Interviewer: The target is signal peptidase I from Actinomycetes: MTDWTSGNAAEDGQPTRGWLVGHFIDPSEGVRSSNDVEVKWGIHPAGDKRPEWTSDDQRTTLVLLVEGHFRVDVTDGSKTMERPGDYIMWGAGVDHSWEALADSVVMTVRWPSQT

The starting antibody Fv, its heavy (HC) and light (LC) chains each numbered sequentially, is: VH: EVQLVESGGGLVQPGGSLRLSCAASGFKVKGYKMNWVRQAPGKGLEWVGEIWYKSRNPTTHYAESVKGRFTISRDDSKNSLYLQMNSLKTEDTAVYYCARLESDNDIDGPPEEYFDPWGQGTTVTVSS VL: DIVMTQTPLSLSVTPGQPASISCKSSQSLDFLGVDFYFNWVLQKPGQSPQRLIYETKFRDSGVPDRFSGSGSGTDFTLKISRVEAEDVGVYYCMQYKNPLTFGQGTKLEIK

Predicted complex (target, then binder):
Amino acid sequence: MTDWTSGNAAEDGQPTRGWLVGHFIDPSEGVRSSNDVEVKWGIHPAGDKRPEWTSDDQRTTLVLLVEGHFRVDVTDGSKTMERPGDYIMWGAGVDHSWEALADSVVMTVRWPSQT
Amino acid sequence: EVQLVESGGGLVQPGGSLRLSCAASGFKVKGYKMNWVRQAPGKGLEWVGEIWYKSRNPTTHYAESVKGRFTISRDDSKNSLYLQMNSLKTEDTAVYYCARLESDNDIDGPPEEYFDPWGQGTTVTVSS
Amino acid sequence: DIVMTQTPLSLSVTPGQPASISCKSSQSLDFLGVDFYFNWVLQKPGQSPQRLIYETKFRDSGVPDRFSGSGSGTDFTLKISRVEAEDVGVYYCMQYKNPLTFGQGTKLEIK
């Protein structure tokens, strides 16, 4: 139908737990439905944390701070993101965990988007 | 299937104690904030308290009406929650539900549909 | 605590007619531009409560599209476009931004 769309990531991502773009988006949403990339708008109150480390994800992942104060831990290091634009990025198989040190918004981009 | 099953309700005199259990199946309670909610006969829903994520020394919060008398605990290795009720009063008479009422969100978690299960409830009657 | 005030507390509706339930919170439930701390819960006769609408406007799995939620901030509405017999029960709004609280409930009956 259309080659473009616009909106608000916080509102539009809600039906899919914050995911704005990916293969799991209904094709009627147009360019948001993609096999190439997944994009999430993550909203995290202060004190939120992952209860356990992840394992065995094969995608390349970028996490970028939009607002707030947010720590991501990976196997051999960590990044405390404290200014808009701070990021951390990892490849296939890197275990990670995280904690929101203040009310935070982070954007996750990862690829590919598998079916 | 996802289920929560409460047990341990019964008849108790004022001033007595009871311990309720909530067993989860179809998902792991580890990593989720969990709640107890009660409903007095003919009345609406009343939140009792919550227990946060940590397997050890988790944060808990309670409604003012039960603070100091009720204690929520979790045993993630048994996929279970507990409500210890002490110094029971007649106004504590209710059906007690355990529930997951709030969703946790991972920075790269799946786009899975939210599910917030409620148990079937267990009846506590406090009367002389 | 955040007080949730439902109106009406009781509703008697002819089948096929619309119904509307209002819920007001004593504090804004907005969080970074999203009202995700607000849900609607339905308790059918003889059953446990079940989530009906999550995050103000999203229907839970299996909920018919005649149910819709709307609102923001402090004012929230549940609408049923055409009430059916299976819709009877008590509808609760709830918030979980602070200590979790419920509205008083709205009993929906068929006329």

Designer: All structures and binding effects here are computed estimates, untested by experiment.

Interviewer: What does HC D106F+G109D+P111L do?

Designer: Originally, HC D106 contacts target K40, R50 and W98, HC G109 hydrogen-bonds to target W19, and HC P111 rests against target T16, W19 and F24. The variant ranks far lower than the start. Its pose is uncertain, so contacts cannot explain why.

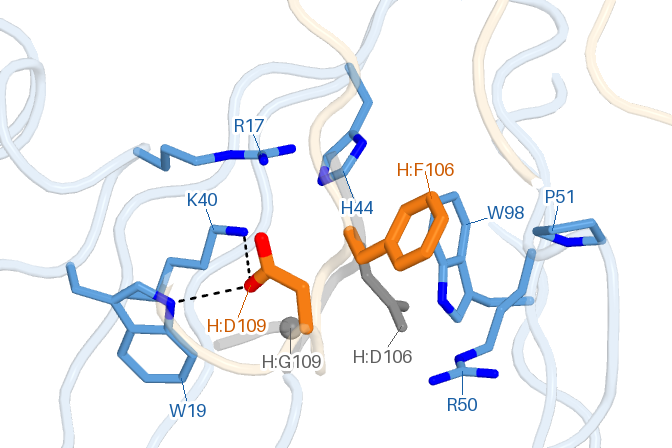
HC D106F+G109D near target W19, R50 and W98, with old side chains gray, new ones orange and target residues blue. Only one of the repeated predictions is pictured each time, with dashes for its possible hydrogen bonds; the text goes by what most predictions agree on, which may be fewer bonds.

Interviewer: And HC N105L+D106Q+I107E?

Designer: HC N105 hydrogen-bonds to target K40 and H44, HC D106 pairs with target R50, and HC I107 nestles against target F70 and W98. Predicted affinity decreases sharply. No reliable pose emerges, though putting charge against those aromatic rings may be costly.

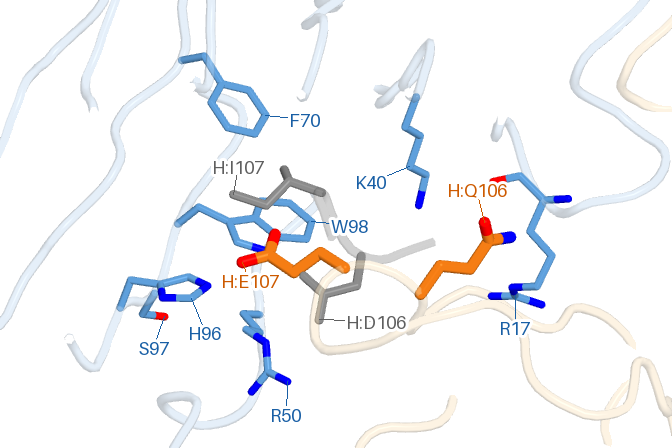
HC D106Q+I107E overlaid on the earlier pose, near target R50, F70 and W98.

Interviewer: How about HC K30H+E112Y+Y114W?

Designer: HC K30 forms a salt bridge with target E52, while HC E112 grazes target R17 and HC Y114 leans on it. These changes are expected to hurt. Losing the bridge might contribute, but the placement is unclear.

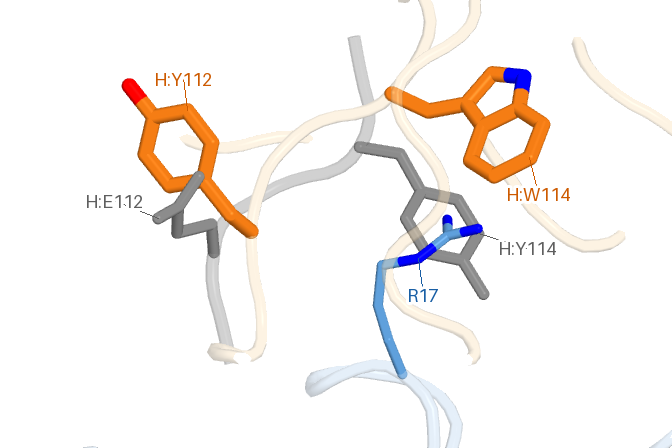
HC E112Y+Y114W beside target R17.

Interviewer: What happens with HC D108E plus LC F36R+F58I?

Designer: HC D108 hydrogen-bonds to target H96 and R110, near the target's negative D57. LC F36 touches target I43, and LC F58 target Q14 and P15. The ranking is about unchanged, so the start stays. The longer glutamate gains a salt bridge to target R110 and the arginine bonds to target I43's backbone, while LC I58 loses target P15. Gains and losses may cancel.

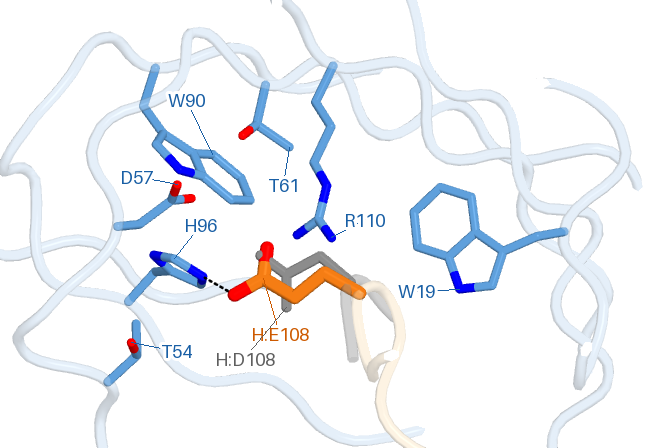
HC D108E among target D57, H96 and R110.

Interviewer: And HC I107S plus LC F31W+F58Y?

Designer: HC I107 meets target F70 and W98; LC F31, target I43, H44 and D103; LC F58, target Q14 and P15. The calculation strongly disfavors this variant. Without a dependable pose, I can only suspect that small, polar serine sacrifices hydrophobic packing.

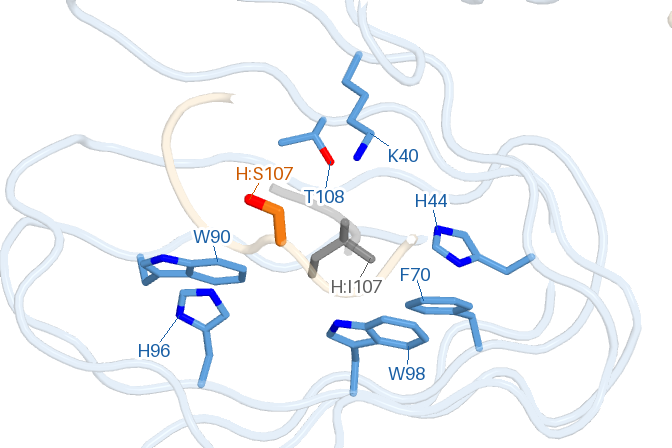
HC I107S overlaid on the earlier pose, near target F70, W98 and T108.

Interviewer: What about HC Y53R+D106F plus LC E55S?

Designer: HC Y53 skims target D48, HC D106 bridges to target R50, and LC E55 hydrogen-bonds to target Q14. It ranks level with the running best and is not kept. Both new HC residues reach target P51, HC F106 lies against target W98, and LC S55 retains the hydrogen bond. HC D108 takes over the bridge to target R50, possibly compensating for the lost aspartate.

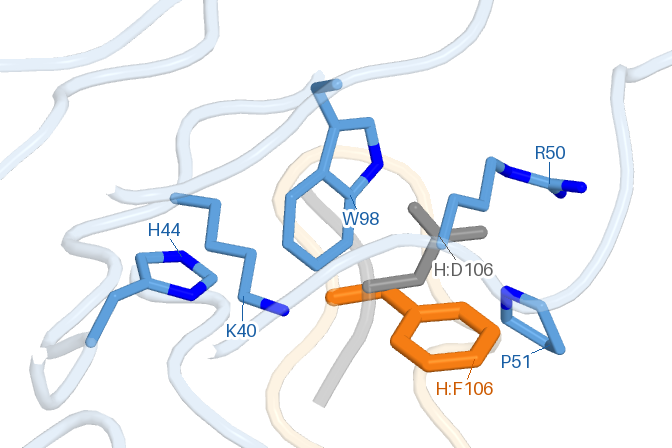
HC D106F near target R50, P51 and W98.

Interviewer: How does HC D108E plus LC V34I+F36R fare?

Designer: HC D108 starts by target H96 and R110, LC V34 against target A10 and I43, and LC F36 against that same isoleucine. Predicted affinity hardly moves, and the start remains. The glutamate again bridges to target R110, and LC I34 adds target Q14, but LC R36 finds no stable partner, perhaps offsetting those gains.

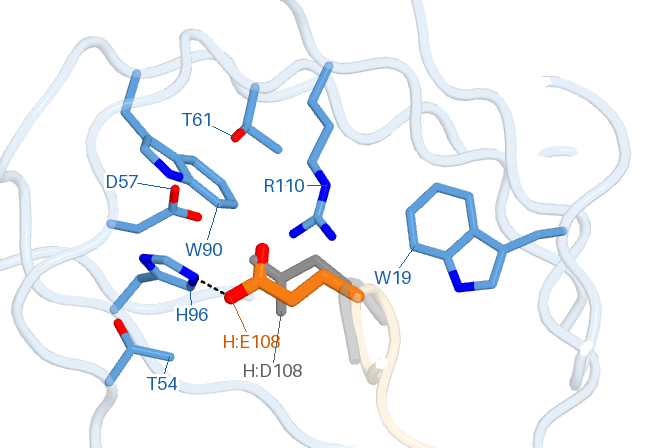
HC D108E with target D57, H96 and R110.

Interviewer: And HC K30H+D106S+I107F?

Designer: The original residues supply salt bridges to target E52 and R50, and packing against target F70 and W98. The variant ranks worse. Its geometry is unresolved, so I cannot separate lost charge pairing from the phenylalanine's extra bulk.

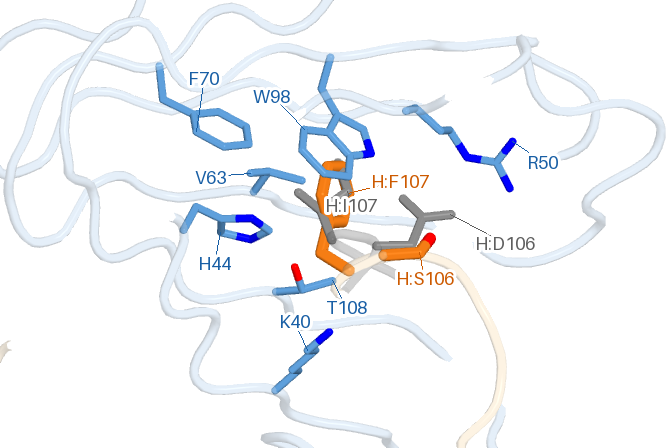
HC D106S+I107F near target R50, F70 and W98.

Interviewer: What comes of HC I107H+P111N plus LC V34S?

Designer: HC I107 contacts target F70 and W98; HC P111, target T16, W19 and F24; LC V34, target A10 and I43. This is expected to hurt greatly. Making these nonpolar contacts polar could be responsible, though no trustworthy pose supports that.

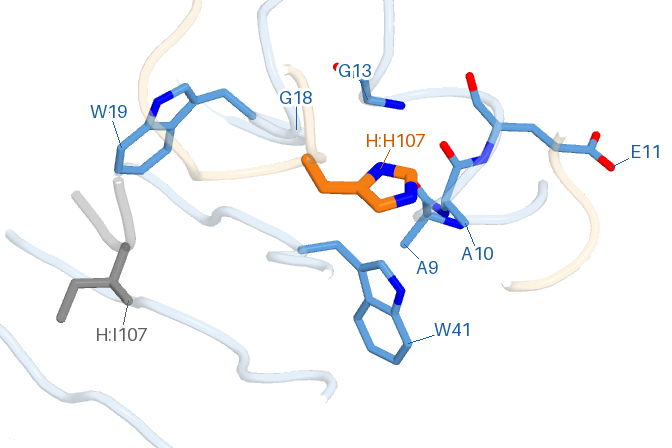
HC I107H overlaid on the earlier pose, with target A10, W19 and W41.

Interviewer: What about HC S103R plus LC L32F+F58I?

Designer: HC S103 brushes target R17, LC L32 touches target V105, and LC F58 covers target Q14 and P15. Predicted affinity increases greatly, making this the running best. LC F32 spreads across target I43, E67, D103, S104 and V105, while LC I58 keeps the old contacts. HC R103 sits near target R17, a like charge. The broader aromatic packing plausibly helps, but no variant isolates it.

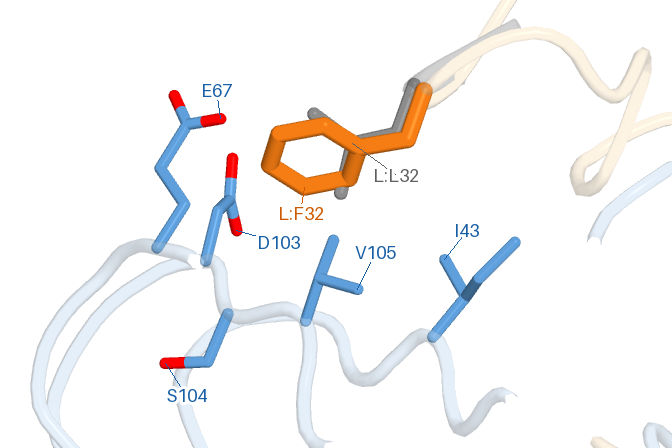
LC L32F against target I43, E67, D103, S104 and V105.

Interviewer: On that background, what does HC K33L plus LC F36L+Y37F do?

Designer: HC K33 has no lasting target contact, and both LC rings now touch target P45. The variant ranks higher and is carried forward. HC L33 stays unengaged, LC L36 meets target Q14, and LC F37 keeps target P45. HC R103 leaves target R17 for a salt bridge with target D48, so trading repulsion for attraction may contribute.

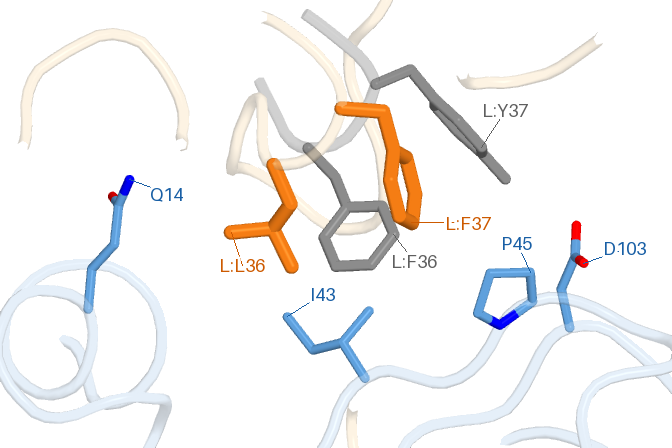
LC F36L+Y37F near target Q14 and P45.

Interviewer: And HC G31D+E112R+Y114L?

Designer: HC G31 lightly touches target P51, HC E112 grazes target R17, and HC Y114 rests on it. The variant ranks far lower than the running best. HC D31 makes no steady contact. HC R112 gains a backbone hydrogen bond with target T16 and, like HC L114, lies against target R17. However, the salt bridges from HC R103 to target D48 and HC D108 to target R110 disappear. Those losses, and positive charge beside an arginine, may explain the drop.

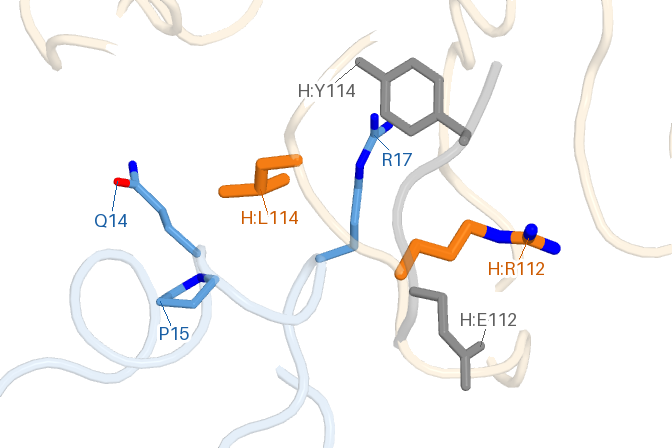
HC E112R+Y114L near target Q14, P15 and R17.

Interviewer: How about HC G109R+P111Y+Y114T?

Designer: HC G109 bonds to target W19, HC P111 fits against target T16, W19 and F24, and HC Y114 against target R17. The combination is strongly disfavored by the calculation. Most contacts persist, but HC Y111 loses target W19 and HC R109 approaches target R17. Lost packing and repulsion are plausible causes.

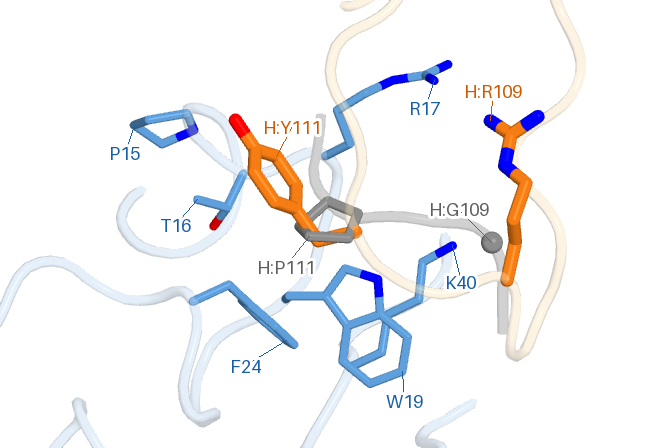
HC G109R+P111Y among target T16, R17, W19 and F24.

Interviewer: What happens with LC F31L+L36S+I58N?

Designer: LC F31 contacts target I43, H44, P45 and D103, LC L36 touches target Q14, and LC I58 skims target Q14 and P15. Predicted affinity decreases. LC L31 loses target H44, LC S36 scarcely reaches target Q14, and HC D108 loses its bridge to target R110. New polar contacts, including LC N58's hydrogen bond to target Q14, apparently fail to compensate.

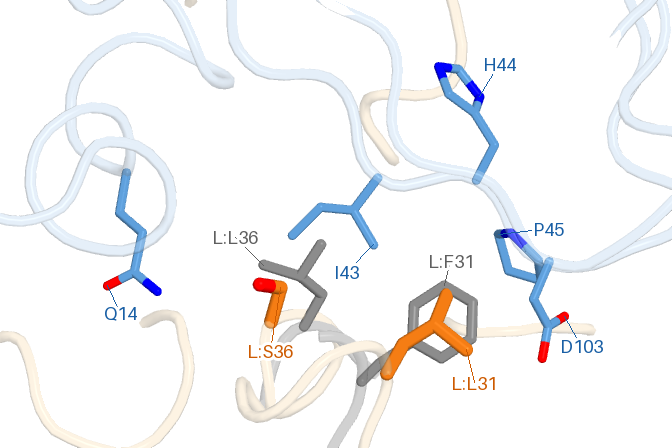
LC F31L+L36S near target Q14, I43, H44 and P45.

Interviewer: Which design ranks highest overall?

Designer: The one carrying HC K33L+S103R and LC L32F+F36L+Y37F+F58I, which ranks far better than the start and has a confidently predicted interface: VH: EVQLVESGGGLVQPGGSLRLSCAASGFKVKGYLMNWVRQAPGKGLEWVGEIWYKSRNPTTHYAESVKGRFTISRDDSKNSLYLQMNSLKTEDTAVYYCARLERDNDIDGPPEEYFDPWGQGTTVTVSS VL: DIVMTQTPLSLSVTPGQPASISCKSSQSLDFFGVDLFFNWVLQKPGQSPQRLIYETKIRDSGVPDRFSGSGSGTDFTLKISRVEAEDVGVYYCMQYKNPLTFGQGTKLEIK

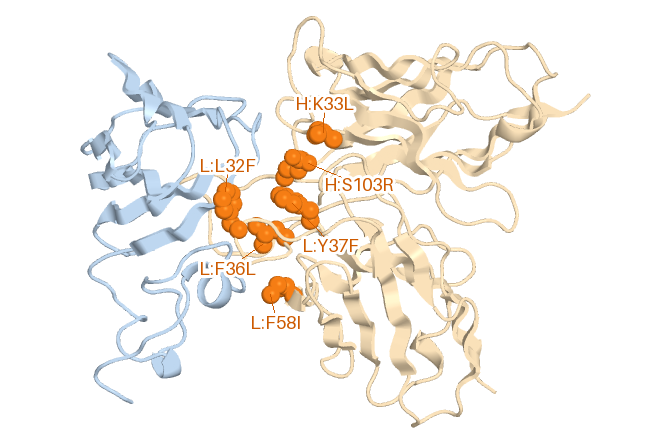
The final complex, target pale blue and binder pale orange, with side chains differing from the start as orange spheres.

Interviewer: What does this target want from a binder?

Designer: The predictions favor an HC loop combining nonpolar packing with matched charges: HC I107 against target F70 and W98, compact HC G109 and P111 by target W19, and HC R103, D106 and D108 paired with target D48, R50 and R110, respectively. HC D108E and HC D106F each appear tolerable in some combinations.

On the light chain, they favor aromatic LC F31, F32 and F37 over the target patch spanning I43, P45 and V105, with nonpolar LC L36 against target Q14.

They disfavor combinations that make HC I107 polar, replace HC P111 or Y114, put arginine at HC 109 or 112 near target R17, or shrink LC F31 and L36. Because every variant combines changes, each single-position preference remains an inference.